The target is EF-hand calcium binding domain 2 from Percomorphaceae.

Target sequence: MAENTSTAVSDVHKKIKAAFEAFDYQSNSTVDVREIGTIVYSLGCFPSRTELHDFLTEVGEDHTGCVHLDRFLPAMTEVLMENRFPPVSEVTLLQAFEVLDKEKKGYLESEELTKYLTQEASNKIKQKNNK

Starting nanobody, numbered sequentially along its chain: QVQLVESGGGLVQPGGSLRLSCAASGITISGSGMGWYRQAPGKQRELVARSRSSGYLNYADSVKGRFTISRDNDKSTVYLQMNSLKPEDTAVYYCNISWYNYETDTYEQSWGQGTQVTVSS

Folding the sequences together gives this model.
Amino acid sequence: MAENTSTAVSDVHKKIKAAFEAFDYQSNSTVDVREIGTIVYSLGCFPSRTELHDFLTEVGEDHTGCVHLDRFLPAMTEVLMENRFPPVSEVTLLQAFEVLDKEKKGYLESEELTKYLTQEASNKIKQKNNK
Amino acid sequence: QVQLVESGGGLVQPGGSLRLSCAASGITISGSGMGWYRQAPGKQRELVARSRSSGYLNYADSVKGRFTISRDNDKSTVYLQMNSLKPEDTAVYYCNISWYNYETDTYEQSWGQGTQVTVSS
């Protein structure tokens, strides 16, 4: 595939650093490994559970359970530039509802819709993950 | 410019082995992501194995335990050892390399032309 886009890698790095820094509470270029999934999703990537696990193993965590920016940045740049974890539209909708539900107590008007989308997205995800 | 030349494909019986090679010219492969993808007729291209720029190795579930990716940085070559081949492994296998070009501030990829692997009795 041709990579003749106008998007500079330095701009991609800025986006990744900004997303990472939002969870770098100690301001020491580390985040808790449990936050990496949220960071990845905030950057518009939607790995399966198995894919996220492999990615976390790739970037590695230290003995305190933290991921370092100098390991995360090059790996995440590769994810974005190679479109490694593209969204599945149903999974994207499900994840958006999950974020909104956390912030908006009982968006129940969407409860039936969320269950419907979750069932279809879950079936597709289980097919990928089980093979 | 970066050029990739695959070799090692061919016709093999089920249970057989093949070793694919991908020689890169015009780039030093240390620090680059390199790997193998395959595409069967009528199917989407899928990852087979990739040596990430981090050094981490990814394998498709369907090939784990049977295929091994390795690289020789001195020869600028990546290899795919394919053992216990099955008819479903039949596909065109493509080599891919990716790297950051700091002079142009671009992330670049190059693909080989592909080498056919056919597993048939």
């Amino acid at each position: 595939m041709a990579e003749n886009t106008s998007t500079a890698v330095s701009d991609v790095h800025k986006k990744i650093k900004a997303a990472f820094e939002a969870f770098d509470y100690q301001s020491n270029s580390t985040v808790d490994v449990r936050e990496i999934g949220t960071i990845v999703y905030s950057l518009g990537c939607f790995p399966s559970r198995t894919e996220l696990h492999d990615f976390l193993t790739e970037v590695g965590e230290d003995h305190t359970g933290c991921v370092h920016l100098d390991r995360f940045l090059p790996a995440m740049t590769e994810v974005l530039m190679e479109n490694r974890f593209p969204p599945v539209s149903e999974v994207t909708l499900l994840q958006a509802f999950e974020v909104l539900d956390k912030e908006k107590k009982g968006y129940l008007e969407s409860e039936e819709l969320t269950k419907y989308l979750t069932q279809e997205a879950s079936n597709k995800i289980k097919q990928k993950n089980n093979k | 410019q970066v050029q990739l030349v695959e070799s090692g494909g061919g016709l093999v019986q089920p249970g057989g082995s093949l070793r694919l090679s991908c020689a890169a010219s015009g780039i030093t492969i240390s620090g680059s992501g390199m790997g193998w993808y395959r595409q069967a007729p009528g199917k989407q291209r899928e990852l087979v194995a990739r040596s990430r720029s981090s050094g981490y190795l990814n394998y498709a579930d369907s090939v784990k335990g049977r295929f091994t990716i390795s690289r020789d940085n001195d020869k600028s070559t990546v290899y795919l050892q394919m053992n216990s081949l099955k008819p479903e492994d039949t596909a065109v296998y493509y080599c891919n390399i990716s790297w950051y070009n700091y002079e142009t501030d671009t992330y670049e990829q190059s693909w080989g032309q592909g080498t056919q692997v056919t597993v048939s009795s």

All structures and effects on binding described here come from computational prediction, not from laboratory measurement.

With Ser98Gly introduced in CDR3, the predicted affinity of the binder rises. The serine's hydrogen bond to target Glu82 disappears, as do those from binder Asp105 to target Ser10. However, binder residues 106 to 108 gain contacts with target Ser6 and Thr7, including a backbone hydrogen bond. Removing the side chain may let the loop settle against this segment. The variant becomes the working design.

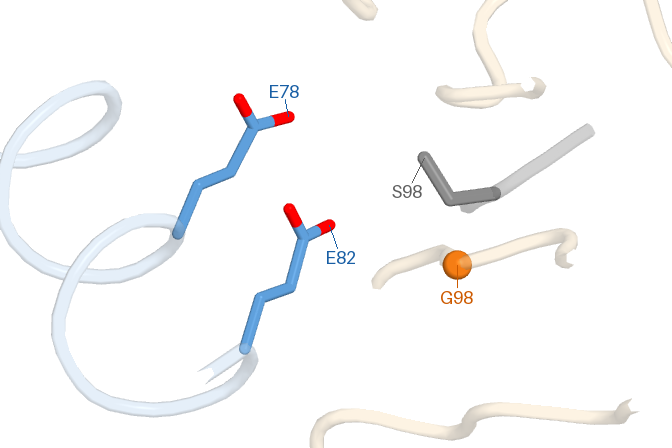
Ser98Gly near target Glu78 and Glu82, with the old side chain in gray, the new in orange and target residues in blue. These views use one predicted model apiece and draw its polar contacts as dashes; some don't hold up in repeat predictions, and the text doesn't count them.

The second step, Arg50Ile/Tyr107Val, is predicted to be strongly affinity-reducing and is discarded. In CDR2, Arg50 forms a salt bridge with target Glu82; in CDR3, Tyr107 hydrogen-bonds to the same glutamate and packs against target Glu78 and Met81. Neither aliphatic side chain can supply these polar interactions, and no reliable complex is obtained, although the two effects cannot be separated.

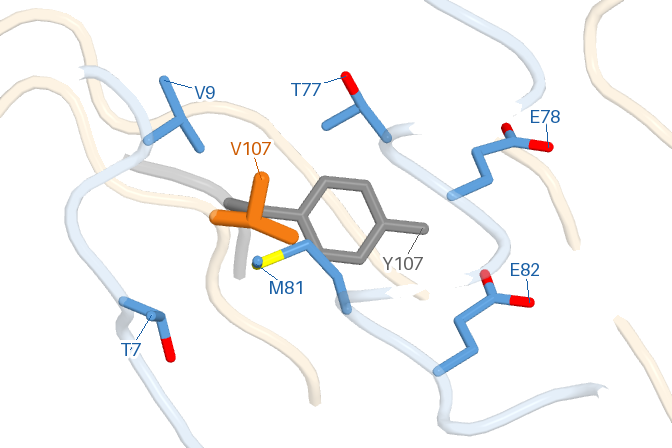
Tyr107Val overlaid on the earlier pose, with target Thr7, Glu78, Met81 and Glu82.

Arg52Tyr/Ser53Thr, in CDR2, merits attention because it improves predicted binding. Arg52 makes a salt bridge with target Glu82 but lies near the like-charged target Arg84. Tyrosine packs against both and against target Glu78, and hydrogen-bonds to the Glu82 backbone. Thr53 keeps the serine's hydrogen bond to Glu78 and adds one through its own backbone. Relief of charge repulsion may contribute, but the pose also shifts, and neither replacement can be credited alone. Both are carried forward.

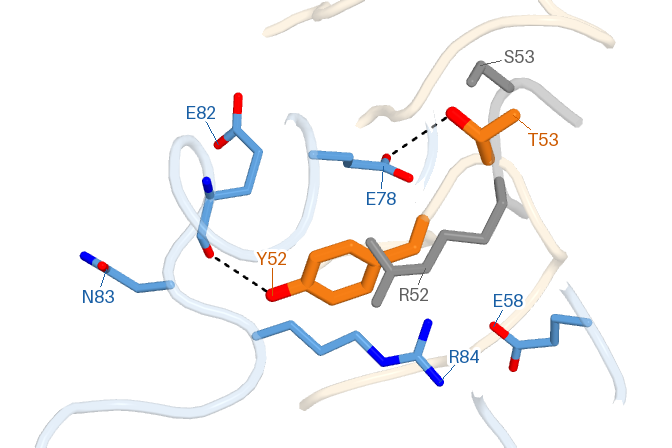
Arg52Tyr/Ser53Thr with target Glu58, Glu78, Glu82 and Arg84.

With Tyr102Phe in CDR3, predicted affinity falls sharply, and the tyrosine stays. Its ring rests against target Pro74, a contact that phenylalanine should also be able to make, yet the variant has no dependable pose. The contacts do not explain why the hydroxyl matters.

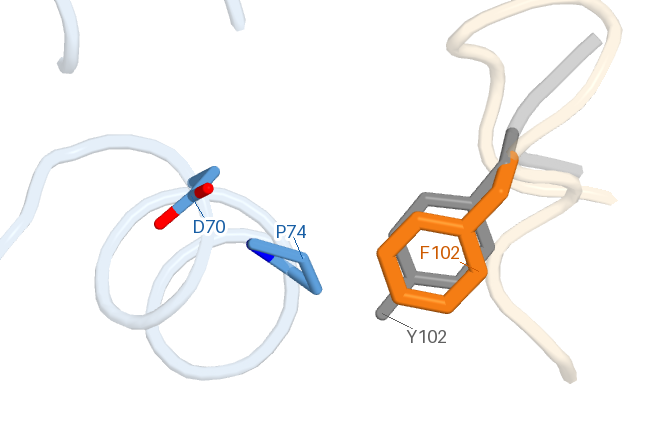
Tyr102Phe near target Asp70 and Pro74.

Gly98Arg is classed by the prediction as strongly affinity-reducing and is rejected. The glycine only grazes target Glu82. Arginine could in principle pair with that carboxylate, but no credible complex emerges, suggesting too little room for a long side chain.

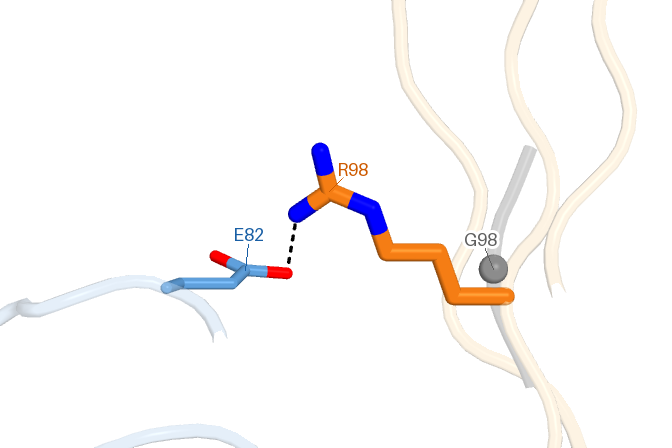
Gly98Arg beside target Glu82.

Gly33Ser/Gly98Leu is of interest because it severely impairs predicted binding. Gly33 in CDR1 and Gly98 in CDR3 lie at the fringes of target Glu78 and Glu82, respectively, and with both enlarged the binder cannot be placed reliably. Crowding at position 98 would agree with the arginine result, though this step does not isolate it. The pair is dropped.

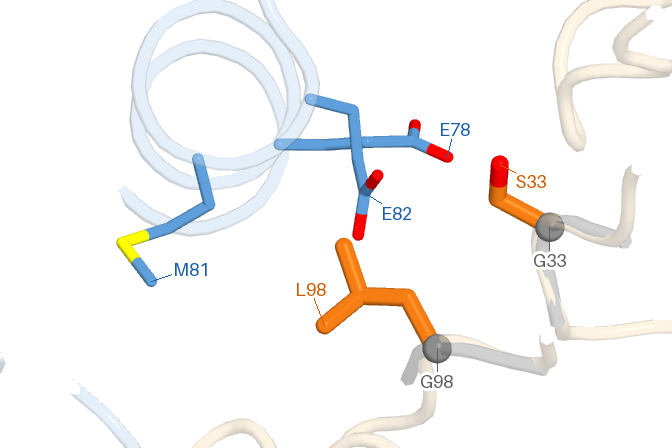
Gly33Ser/Gly98Leu overlaid on the earlier pose, with target Glu78, Met81 and Glu82.

Once Arg50Asn is introduced, modelled affinity drops steeply, so Arg50 is retained. Asparagine is polar but too short and lacking in charge to reproduce the salt bridge with target Glu82, and the pose becomes uncertain. Both variants lacking this arginine fare badly, which suggests that the ion pair anchors the interface.

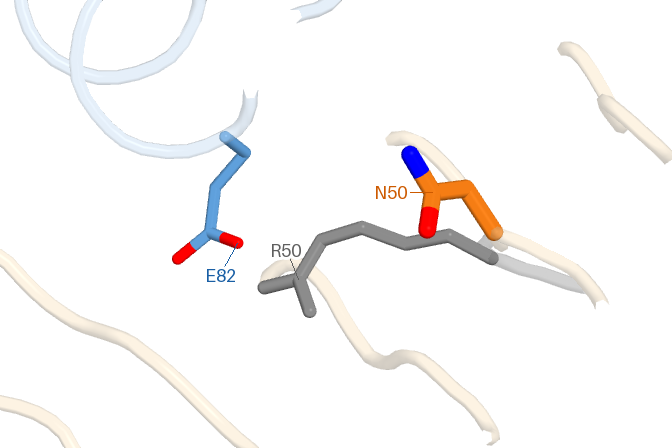
Arg50Asn overlaid on the earlier pose, with target Glu82.

The computed effect of Ser54Asp/Tyr107Ser is strongly affinity-reducing, and neither replacement is kept. Binder Ser54, in CDR2, hydrogen-bonds to target Glu58, where aspartate would bring two negative charges together. Serine at 107 removes the ring that covers target Thr77, Glu78, Met81 and Glu82. Either could account for the absence of a convincing complex.

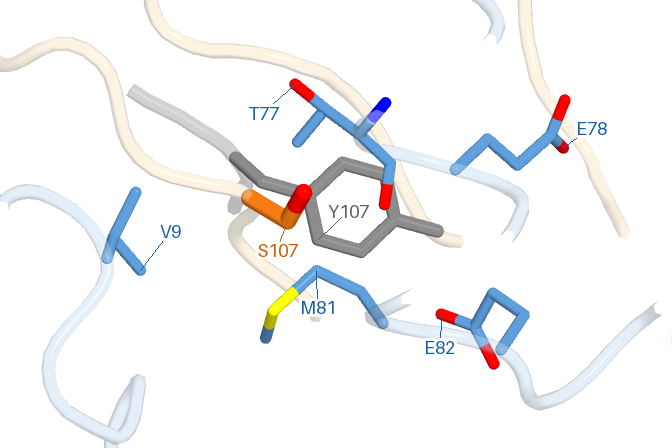
Tyr107Ser overlaid on the earlier pose, with target Thr77, Glu78, Met81 and Glu82.

Thr53Tyr deserves note because it greatly weakens predicted binding. Threonine holds target Glu78 through both its backbone and its hydroxyl, as serine does through its hydroxyl. Tyrosine carries that group much farther out on a bulky ring, which probably cannot fit the same close arrangement. No trustworthy pose results, and Thr53 remains.

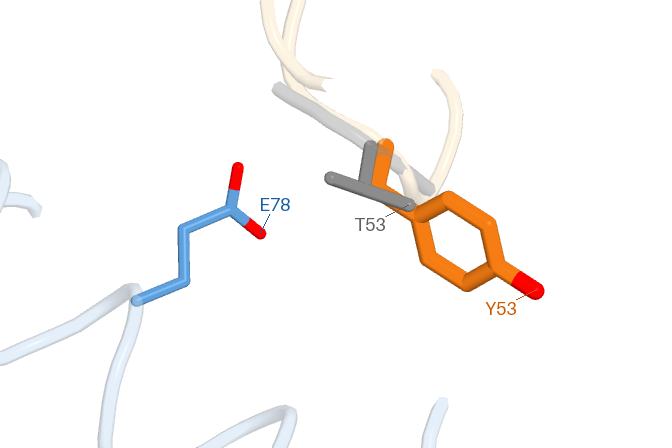
Thr53Tyr overlaid on the earlier pose, with target Glu78.

With Gly33Ser/Gln109Arg introduced, predicted affinity rises. Ser33 packs against and hydrogen-bonds to target Glu78, which glycine scarcely reaches. In CDR3, Arg109 turns the glutamine's hydrogen bond with target Glu82 into a salt bridge, while binder Tyr37 loses its bond to that residue. Both replacements suit an acidic surface, though their shares of the gain are unknown, and both enter the working design. The tolerance of Ser33 here points to Leu98 as the likelier cause of the earlier loss.

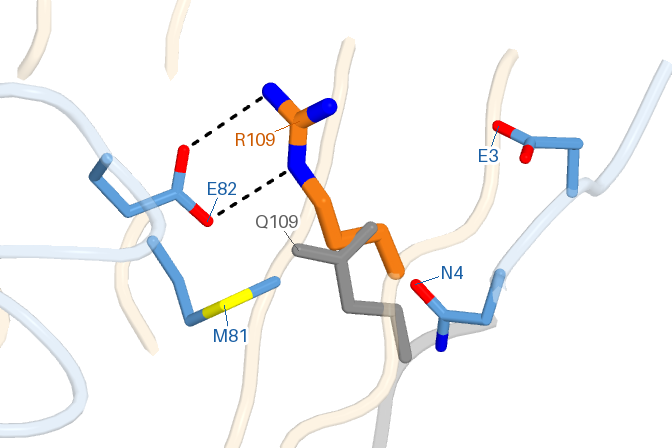
Gln109Arg with target Glu3, Asn4, Met81 and Glu82.

Tyr107Arg is predicted to be strongly affinity-reducing and is set aside. The tyrosine now lies across target Val9, Thr77, Glu78, Met81 and Glu82. Despite the nearby glutamates, arginine yields no well-defined complex, implying that this partly hydrophobic site needs a broad ring more than a positive charge.

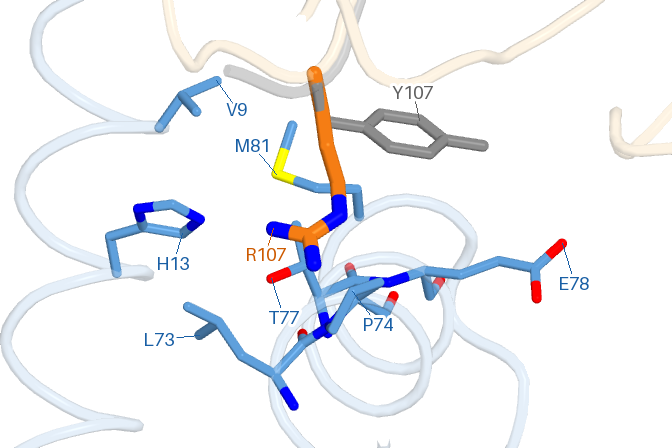
Tyr107Arg overlaid on the earlier pose, with target Val9, Thr77, Glu78 and Met81.

Tyr107Trp is notable because it greatly improves predicted binding. Tryptophan preserves the packing on target Glu78, Met81 and Glu82 and the hydrogen bond to Glu82. It gives up contact with target Val9 and Thr77, but its backbone pairs with target Thr7, and binder Tyr100 moves onto Val9. A larger aromatic surface that still donates a hydrogen bond plausibly fits better, consistent with the poor results for variants bearing valine, serine or arginine. Trp107 is adopted.

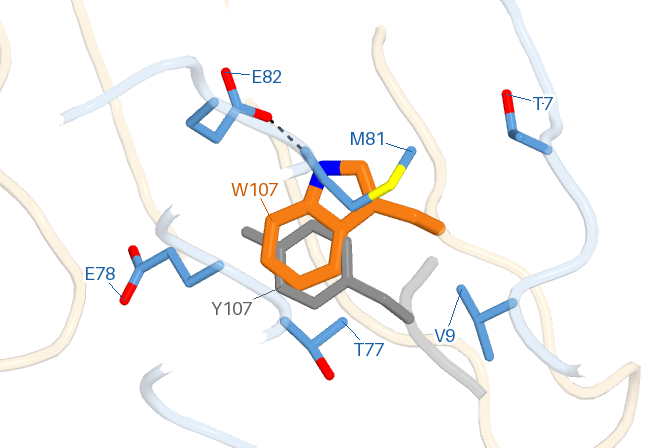
Tyr107Trp with target Thr7, Val9, Glu78, Met81 and Glu82.

With Thr106Phe in CDR3, computed affinity falls markedly, and the replacement is rejected. Phenylalanine packs on target Thr7 and Ala8 just as threonine does, but binder Glu108 loses target Ser6 and binder Arg45 loses target Ala2. Although binder Asp105 regains its bonds to target Ser10, the ring may disturb the fit along the target's N-terminal segment.

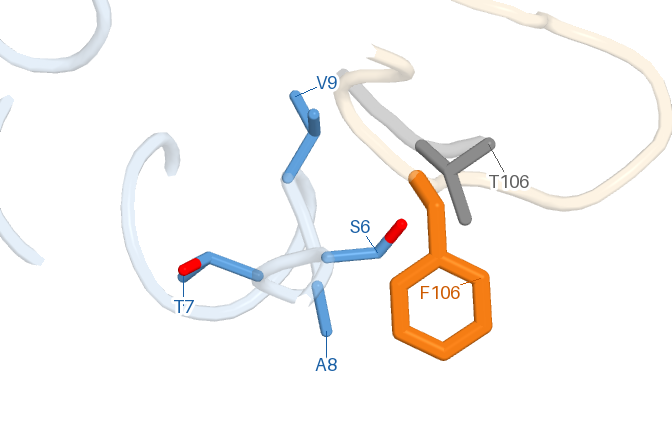
Thr106Phe with target Ser6, Thr7, Ala8 and Val9.

Thr106Ser is approximately affinity-neutral in the prediction, so the working design is unchanged. Serine only brushes target residues 6 to 9, giving up threonine's packing on Thr7 and Ala8 at little cost. Modest size appears to matter more here than the packing itself.

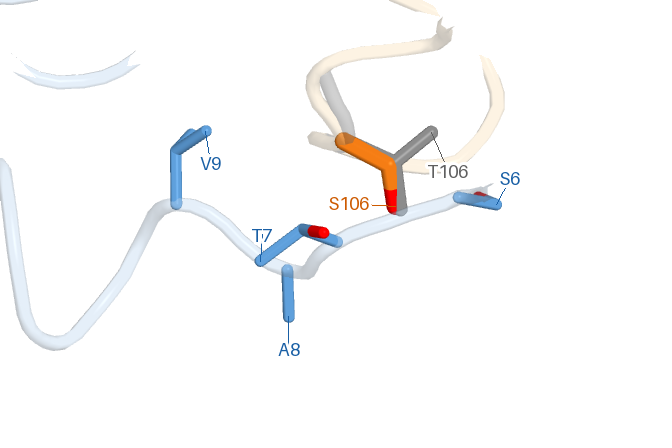
Thr106Ser with target Ser6, Thr7, Ala8 and Val9.

Tyr52His warrants a look because it impairs predicted binding. Histidine still touches target Arg84 and forms a hydrogen bond to target Glu78, but loses the bond to the Glu82 backbone. Elsewhere, some contacts are gained, while those with target Ala2, Val9 and Asp54 are lost. The longer reach of tyrosine may seat the binder better, and Tyr52 is kept.

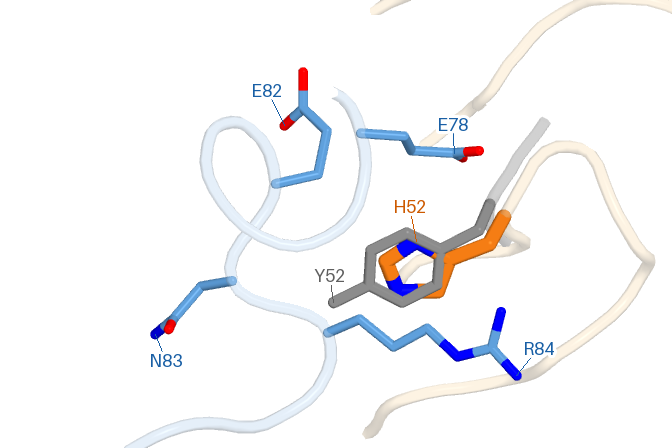
Tyr52His with target Glu78, Glu82 and Arg84.

With Asn96Phe in CDR3, predicted affinity declines sharply, and the asparagine is retained. Phenylalanine packs against target Glu82, which asparagine hardly contacts, while binder Arg109 loses its packing there and gains a hydrogen bond to the backbone of target Met81. A nonpolar ring may crowd the polar partners of the carboxylate.

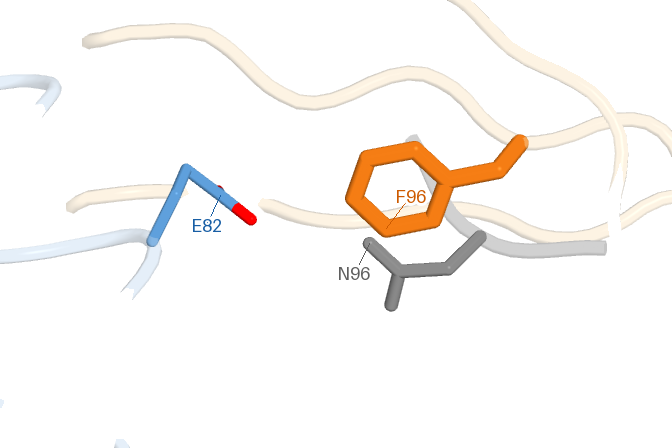
Asn96Phe beside target Glu82.

The best design carries Gly33Ser/Arg52Tyr/Ser53Thr/Ser98Gly/Tyr107Trp/Gln109Arg. It is predicted to bind far better than the starting nanobody, with a confidently modelled interface.

Final sequence: QVQLVESGGGLVQPGGSLRLSCAASGITISGSSMGWYRQAPGKQRELVARSYTSGYLNYADSVKGRFTISRDNDKSTVYLQMNSLKPEDTAVYYCNIGWYNYETDTWERSWGQGTQVTVSS

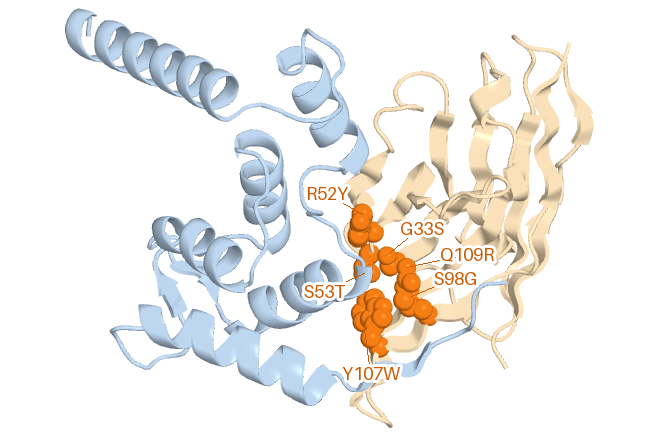
The final complex, with the target in pale blue, the binder in pale orange and side chains that differ from the start as orange spheres.

The predictions favor a binder organized around the target's acidic helix at Glu78 and Glu82. Arginines at binder positions 50 and 109 pair with Glu82, while small hydroxyl side chains at 33, 53 and 54 hydrogen-bond to Glu78 or, for 54, to target Glu58. Position 107 prefers a large aromatic hydrogen-bond donor over target Met81, with tryptophan the best tested. Tyrosine suits position 52, beside target Arg84, and also position 102, for reasons that remain unclear. CDR3 further pairs its backbone with target Thr5, Thr7 and Val9, an arrangement that seems to benefit from glycine at 98 and a small residue at 106. The predictions disfavor bulk at binder positions 53, 96, 98 and 106, removal of the charge at 50, and loss of the ring at 107, even in exchange for a charge that complements the target.